# Fitting a nanobody to a DUF6950 domain-containing protein

How does a binder cover an exposed hydrophobic surface without stranding the polar groups around it? The site on this DUF6950 domain-containing protein poses that problem: its strands display valine, alanine and isoleucine, with glutamates and a histidine close by. Burying the nonpolar side chains is generally favorable, but polar groups that lose water need new partners.

The target's sequence: MTIAPERRPDWRERLRTYVLSNLSVPFRPGQHDCALFVAGAVREMTGHDFGKGWRGKYRSIKAGEALAQERGYDDHEAIFSRHLDPVEPSFARVGDVAAVETEAGTALGIVQGEAVYVLHVGGMAIVPREQMTRAYRV

The starting binder, a 118-residue nanobody: EVQLVESGGGLVQPGGSLRLSCAASGYTVSTWSNGWYRQAPGKGREFVAAILVGGSTFYADSVKGRFTISRDNSKNTVYLQMNSLRAEDTAVYYCAAIPVPRSLRFYWGQGTQVTVSS

Predicted complex (target, then binder):
Amino acid sequence: MTIAPERRPDWRERLRTYVLSNLSVPFRPGQHDCALFVAGAVREMTGHDFGKGWRGKYRSIKAGEALAQERGYDDHEAIFSRHLDPVEPSFARVGDVAAVETEAGTALGIVQGEAVYVLHVGGMAIVPREQMTRAYRV
Amino acid sequence: EVQLVESGGGLVQPGGSLRLSCAASGYTVSTWSNGWYRQAPGKGREFVAAILVGGSTFYADSVKGRFTISRDNSKNTVYLQMNSLRAEDTAVYYCAAIPVPRSLRFYWGQGTQVTVSS
Repeated sequence: MTIAPERRPDWRERLRTYVLSNLSVPFRPGQHDCALFVAGAVREMTGHDFGKGWRGKYRSIKAGEALAQERGYDDHEAIFSRHLDPVEPSFARVGDVAAVETEAGTALGIVQGEAVYVLHVGGMAIVPREQMTRAYRV
Repeated sequence: EVQLVESGGGLVQPGGSLRLSCAASGYTVSTWSNGWYRQAPGKGREFVAAILVGGSTFYADSVKGRFTISRDNSKNTVYLQMNSLRAEDTAVYYCAAIPVPRSLRFYWGQGTQVTVSS
């Protein structure tokens, strides 16, 4: 596993500003989707960009899944789970990466206290933290 | 069938107040996440407020302190109290429901117009 990125001293304000600026940005696979929203949040907090090399490389959810498989990832969660240490959901904190299981598959989000913020096709979903099934330390 | 019907929009002067209602059917409002979103002409749909299953509330910074989301479980209705309205609050306001944990699918109402002008 690669070395986990470290948070910047001002990560709280950077994350807050990033999340707020994304509340009205529409879902666009390959530009602004649940995985790329998470990658941008991690980049703001740490400077490390898990979304590098992905932005602009696909234009549908299905194409993004195919690209992940081509690059040796089982899914978009693996882009984060391969490089970040797992943490029990009950110990997840603000800024950690969360996975939320749905009937349509796994959605990724950012922990924000009592909730997980998940960019979904309808917009930014505010999900109870109790719904995350896996978490990864940032 | 999940249905959400918004009401309470209208024309109001800056500094005024409105209360939006979202009458829900086909689910119990206390068992899903519910929220309010708005869309100004030519812009994307913007998050305004949410109330989660446990009763916790969340707000966009632009409305924090002026808007309050609440619900009345006995009437199966979600509310948005909007105070100190500004011209930039002008938008169509949509009620939304998200059936967590099963799905992050949004169910939308038809929207109600709020216009803030002098």

All structures and outcomes here come from a computer model, not from measurement.

At the start, the binder's framework residue F47 rests against target L23 and I126, while its Y37 hydrogen-bonds to the backbone of target M124. Among the binder's variable loops, CDR2 covers target E114 and I126, and CDR3 reaches target E103, H120 and Q131. Each step makes one or more substitutions in the running best and is judged against it.

## Step 1: L104I

L104I, in CDR3, is superior by the score and becomes the running best. The leucine touches target T102, V118 and H120, with a backbone hydrogen bond to H120. Isoleucine gives up H120, adds target V100 and V127, and pairs its backbone with that of target E101 and E103. Moving the branch closer to the backbone may suit this valine-rich patch.

Elsewhere, binder I98 gains contact with target V127 and binder P99 bonds to target Q131, while binder D61 loses its salt bridge to target R16.

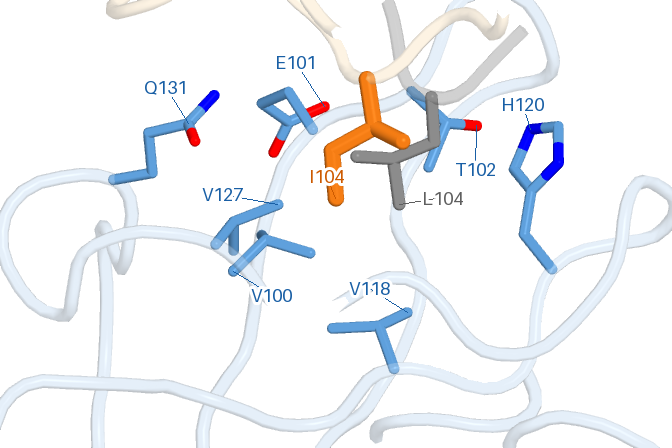
L104I beside target V100, E101, V118 and V127, with the old side chain gray, the new one orange and the target's residues blue. The close-ups each come from a single predicted structure, whose polar contacts are dashed; only those that persist from model to model count as bonds in the text.

## Step 2: S33T

S33T, in CDR1, is expected to help and is carried forward. Threonine keeps serine's hydroxyl and adds a methyl group. Both residues only graze target I126, V127 and P128, so the contacts do not explain the gain.

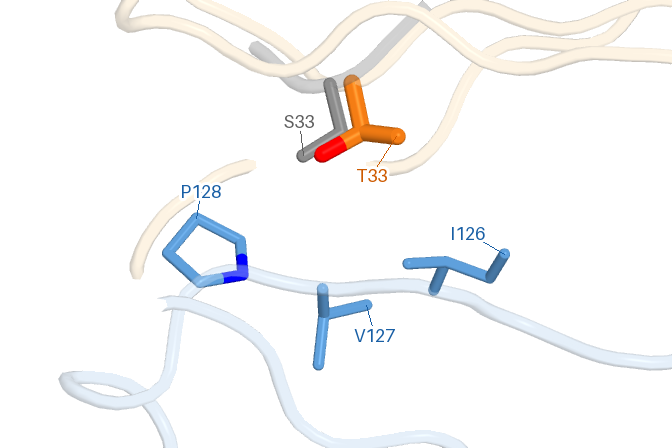
S33T near target I126, V127 and P128.

## Step 3: L52A+F58Y

The CDR2 pair L52A+F58Y is far inferior by the score and is dropped. In the running best, both binder residues lean on target I126, and F58 also meets target A115 and Y117. The variant cannot be placed reliably on the target. Trimming the leucine removes nonpolar surface, while tyrosine brings a hydroxyl that needs a partner, and either could be responsible.

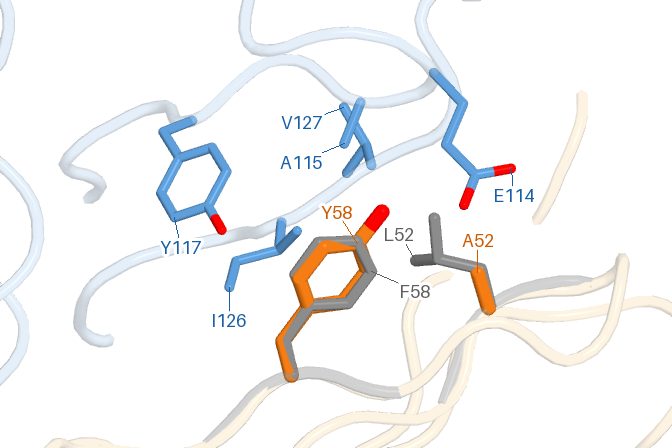
L52A+F58Y laid onto the earlier design's pose, with target A115, Y117 and I126.

## Step 4: I104G

I104G is expected to hurt badly, so isoleucine stays. This CDR3 side chain sits against target V100, T102, V118 and V127, and with glycine the model finds no convincing complex. Glycine offers those residues no side chain and makes the loop more flexible, both plausible costs.

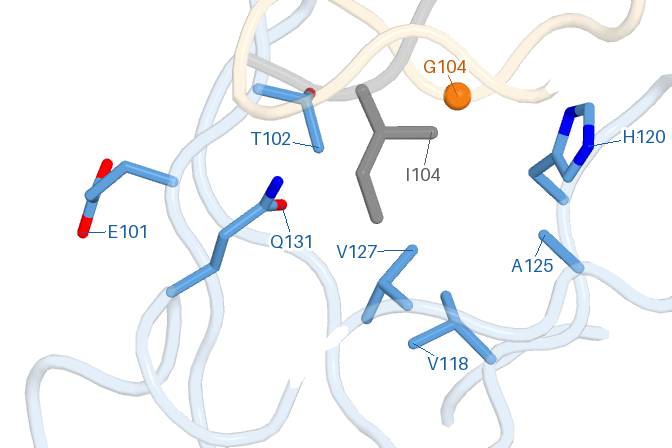
I104G with target T102, V118 and V127.

## Step 5: I104T

By the score, I104T is far inferior, and it is discarded. Threonine branches at the same carbon as isoleucine, but it is shorter and would bring a hydroxyl toward the target's valines. Its binding geometry is uncertain, though the result suggests that branching alone is insufficient.

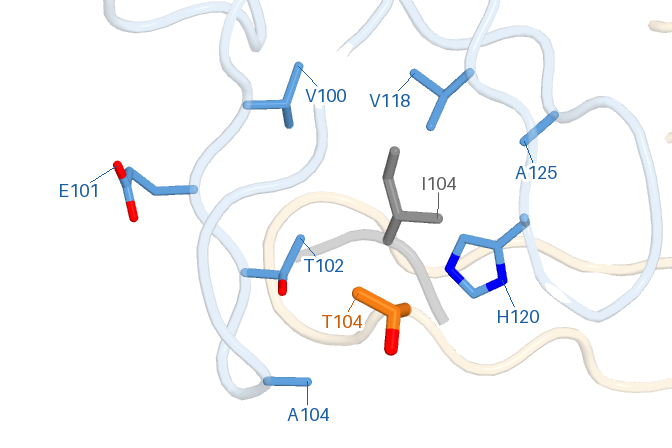
I104T with target V100, T102 and V118.

## Step 6: R102N+I104W

R102N+I104W, both in CDR3, is expected to hurt greatly and leaves the running best unchanged. Beforehand, the backbone of binder R102 hydrogen-bonds to target Q131 and I104 occupies the valine patch. Afterward, no dependable arrangement emerges. Tryptophan may be too bulky for the patch, but its effect cannot be separated from that of replacing the arginine.

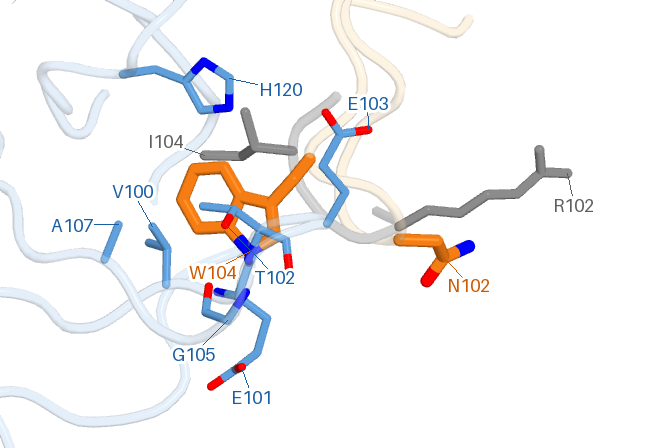
R102N+I104W superimposed on the earlier design's pose, near target V100, E101, T102 and E103.

## Step 7: I104L

I104L, which restores the original residue, is far inferior by the score and is not kept. Isoleucine's fit against the target's valines gives way to an uncertain complex. Leucine is just as large and similarly nonpolar, so shape seems to matter as well as hydrophobicity. Yet the starting design has a defined interface with leucine and differs from this variant only at binder position 33, a contrast the contacts leave unexplained.

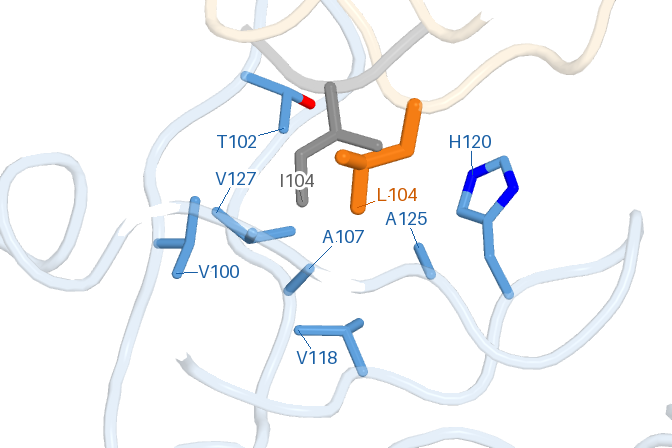
I104L among target V100, V118, H120 and V127.

## Step 8: G54S+P101E

Together, G54S+P101E are expected to help, and both enter the running best. In CDR2, G54 has no consistent partner, whereas serine hydrogen-bonds to target E114. In CDR3, P101 merely brushes target Q131, whereas the new binder E101 bonds to it through its backbone. Meanwhile, binder R102 loses its own bond to Q131, and binder I104 loses contact with target T102 and V118.

A hydroxyl suits a carboxylate, and removing proline frees the backbone, so either substitution could account for the gain.

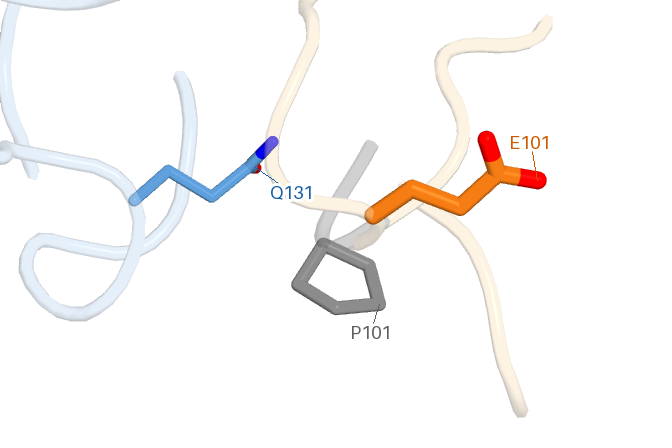
P101E beside target Q131.

## Step 9: F58V

F58V is inferior by the score, so CDR2 keeps its phenylalanine. The ring spans target Y117 and I126, while valine reaches only I126. Binder S103 gains a hydrogen bond to the backbone of target E103, and binder I104 regains target T102, but these apparently fail to offset the lost aromatic contact.

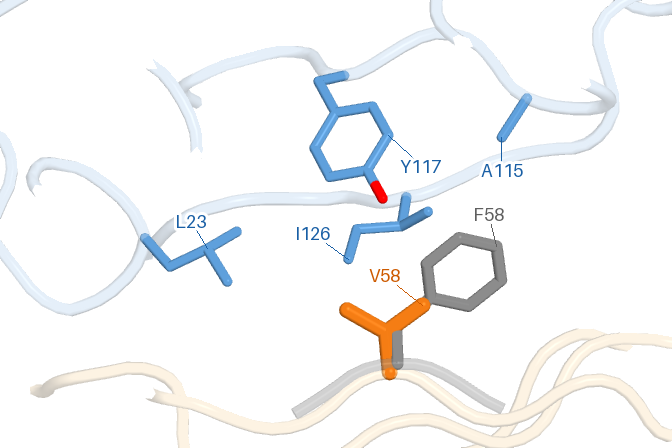
F58V with target Y117 and I126.

## Step 10: L52S

L52S is expected to hurt severely and is set aside. By now, this CDR2 leucine lies against target E114. Serine could in principle hydrogen-bond to that glutamate, but the model settles on no trustworthy placement. Leucine's nonpolar bulk may be what this position needs.

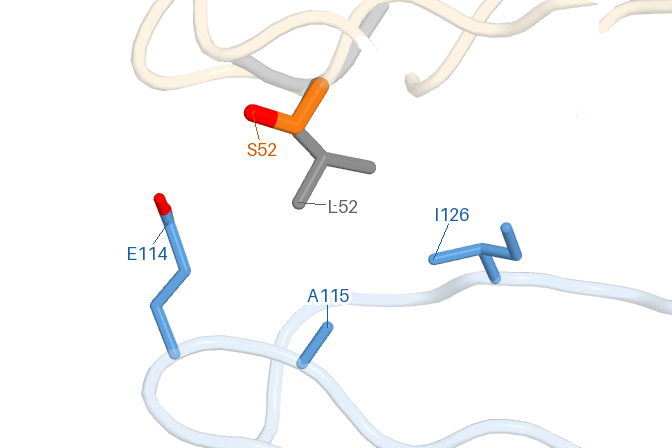
L52S laid onto the earlier design's pose, near target E114, A115 and I126.

## Step 11: F106Q

The CDR3 substitution F106Q is far inferior by the score and is rejected. Phenylalanine contacts target H120 and A125. Glutamine stays against H120 and even hydrogen-bonds to it, but loses A125, while binder V100 picks up target Q131. The new bond seems a poor exchange for a broad, nonpolar ring.

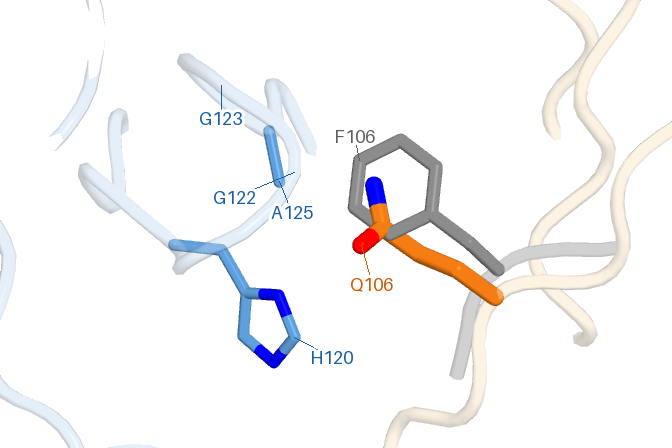
F106Q beside target H120 and A125.

## Step 12: T33L

T33L is expected to hurt considerably, and threonine remains in CDR1. It only skims target I126 and P128, yet the leucine variant has no reliable docking position. Since serine and threonine both allow a defined interface, the position may need a small or hydroxyl-bearing residue, perhaps to support the binder's own loops.

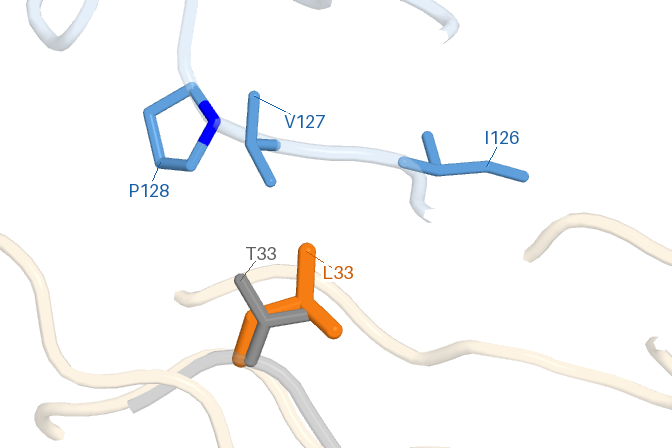
T33L near target I126, V127 and P128.

## Step 13: I98T

With I98T, in CDR3, the design is far inferior by the score, and the running best stands. Isoleucine lies against target A125 and V127, whereas threonine makes no lasting contact. Binder V100 and I104 now touch target Q131, but uncovering the nonpolar strand probably costs more than that returns.

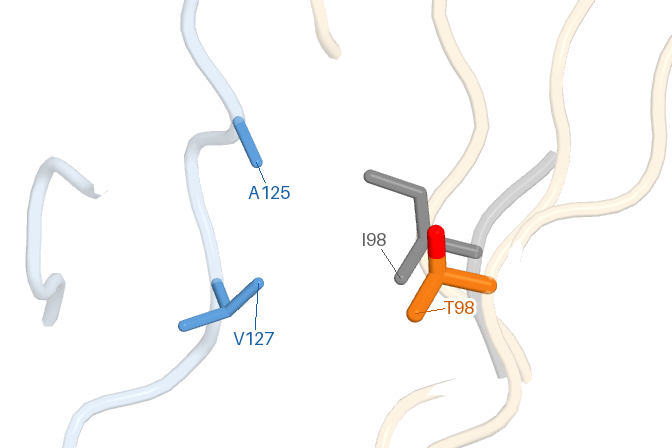
I98T with target A125 and V127.

## Step 14: F58M+E101D

F58M+E101D, spanning CDR2 and CDR3, is expected to hurt heavily, and neither is retained. The binder adopts a different pose. Its position 58 leaves target Y117 and I126 for target R14, T17, Y18 and E44, and its position 101 trades the bond to target Q131 for a glancing contact with target R16. These new contacts probably reflect displacement of the whole binder, which cannot be assigned to either substitution alone.

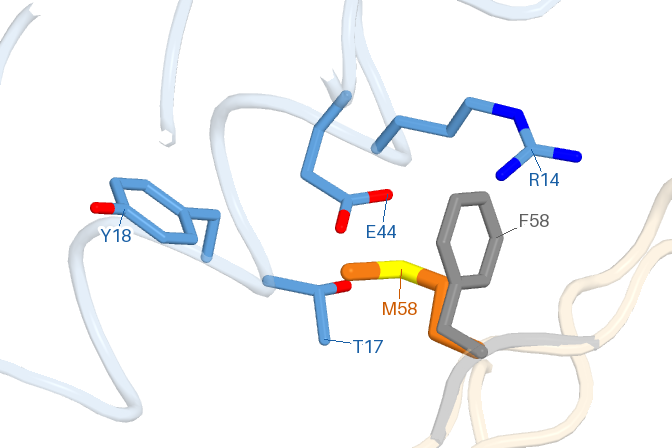
F58M with the old binder laid onto the new pose, near target R14, T17, Y18 and E44.

## Step 15: L52A

On its own, L52A is far inferior by the score and is not adopted. Leucine rests on target E114, and with alanine the complex becomes uncertain. Both a small polar and a small nonpolar replacement fare poorly, which points to size. L52A may therefore be enough to explain step 3, although the background differs and F58Y is untested alone.

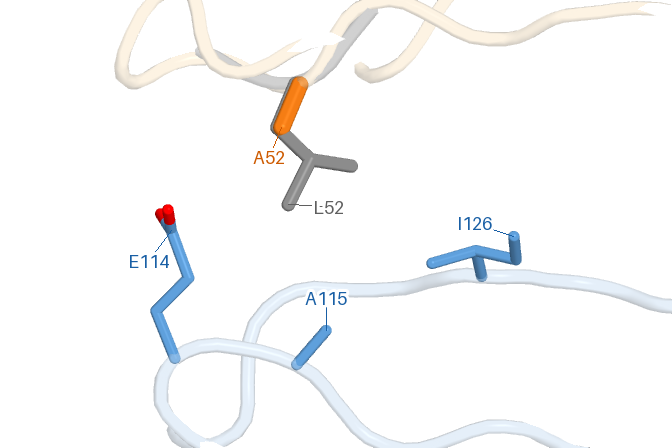
L52A superimposed on the earlier design's pose, with target E114, A115 and I126.

## Step 16: S103I

S103I, in CDR3, is expected to help and joins the running best. Serine scarcely reaches target E101, T102 and E103, whereas isoleucine settles against them. Binder F47 also gains contact with target M124. Glutamate and threonine have nonpolar carbons as well as polar groups, and the larger side chain plausibly covers these.

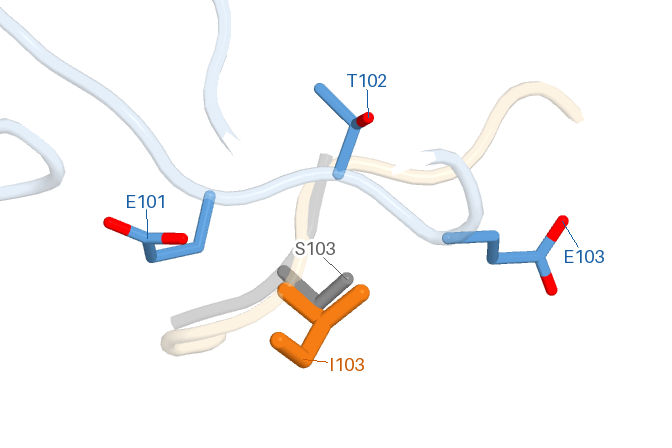
S103I beside target E101, T102 and E103.

## The resulting design

The best design overall carries S33T+G54S+P101E+S103I+L104I. It is far superior to the start by the score, and its interface is predicted with confidence.

Its sequence: EVQLVESGGGLVQPGGSLRLSCAASGYTVSTWTNGWYRQAPGKGREFVAAILVSGSTFYADSVKGRFTISRDNSKNTVYLQMNSLRAEDTAVYYCAAIPVERIIRFYWGQGTQVTVSS

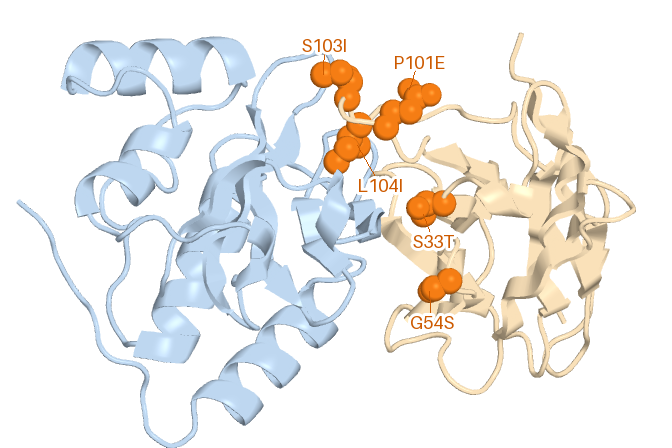
The whole final complex, with the target pale blue, the binder pale orange and side chains that differ from the start as orange spheres.

## What this target wants from a binder

The predictions favor closely fitted hydrophobic side chains over the target's strands. In CDR3, that means I104 on target V100 and V127, I98 on target V127, and F106 on target H120 and A125, with I103 extending the coverage along target E101 to E103. Binder F47 and F58 supply aromatic rings around target I126, and binder position 52 appears to need leucine's bulk.

Around this core, the favored design gives polar groups partners. Binder S54 and S56 hydrogen-bond to target E114, and binder R105 forms a salt bridge with target E103. The CDR3 backbone bonds to target E101 and Q131, and binder Y37 to the backbone of target M124. These bonds are not tested individually.

The predictions argue against shrinking binder L52 or F58, making I98 or F106 polar, or exchanging threonine for leucine at position 33. At binder position 104, they favor isoleucine over every alternative tried, even its isomer leucine.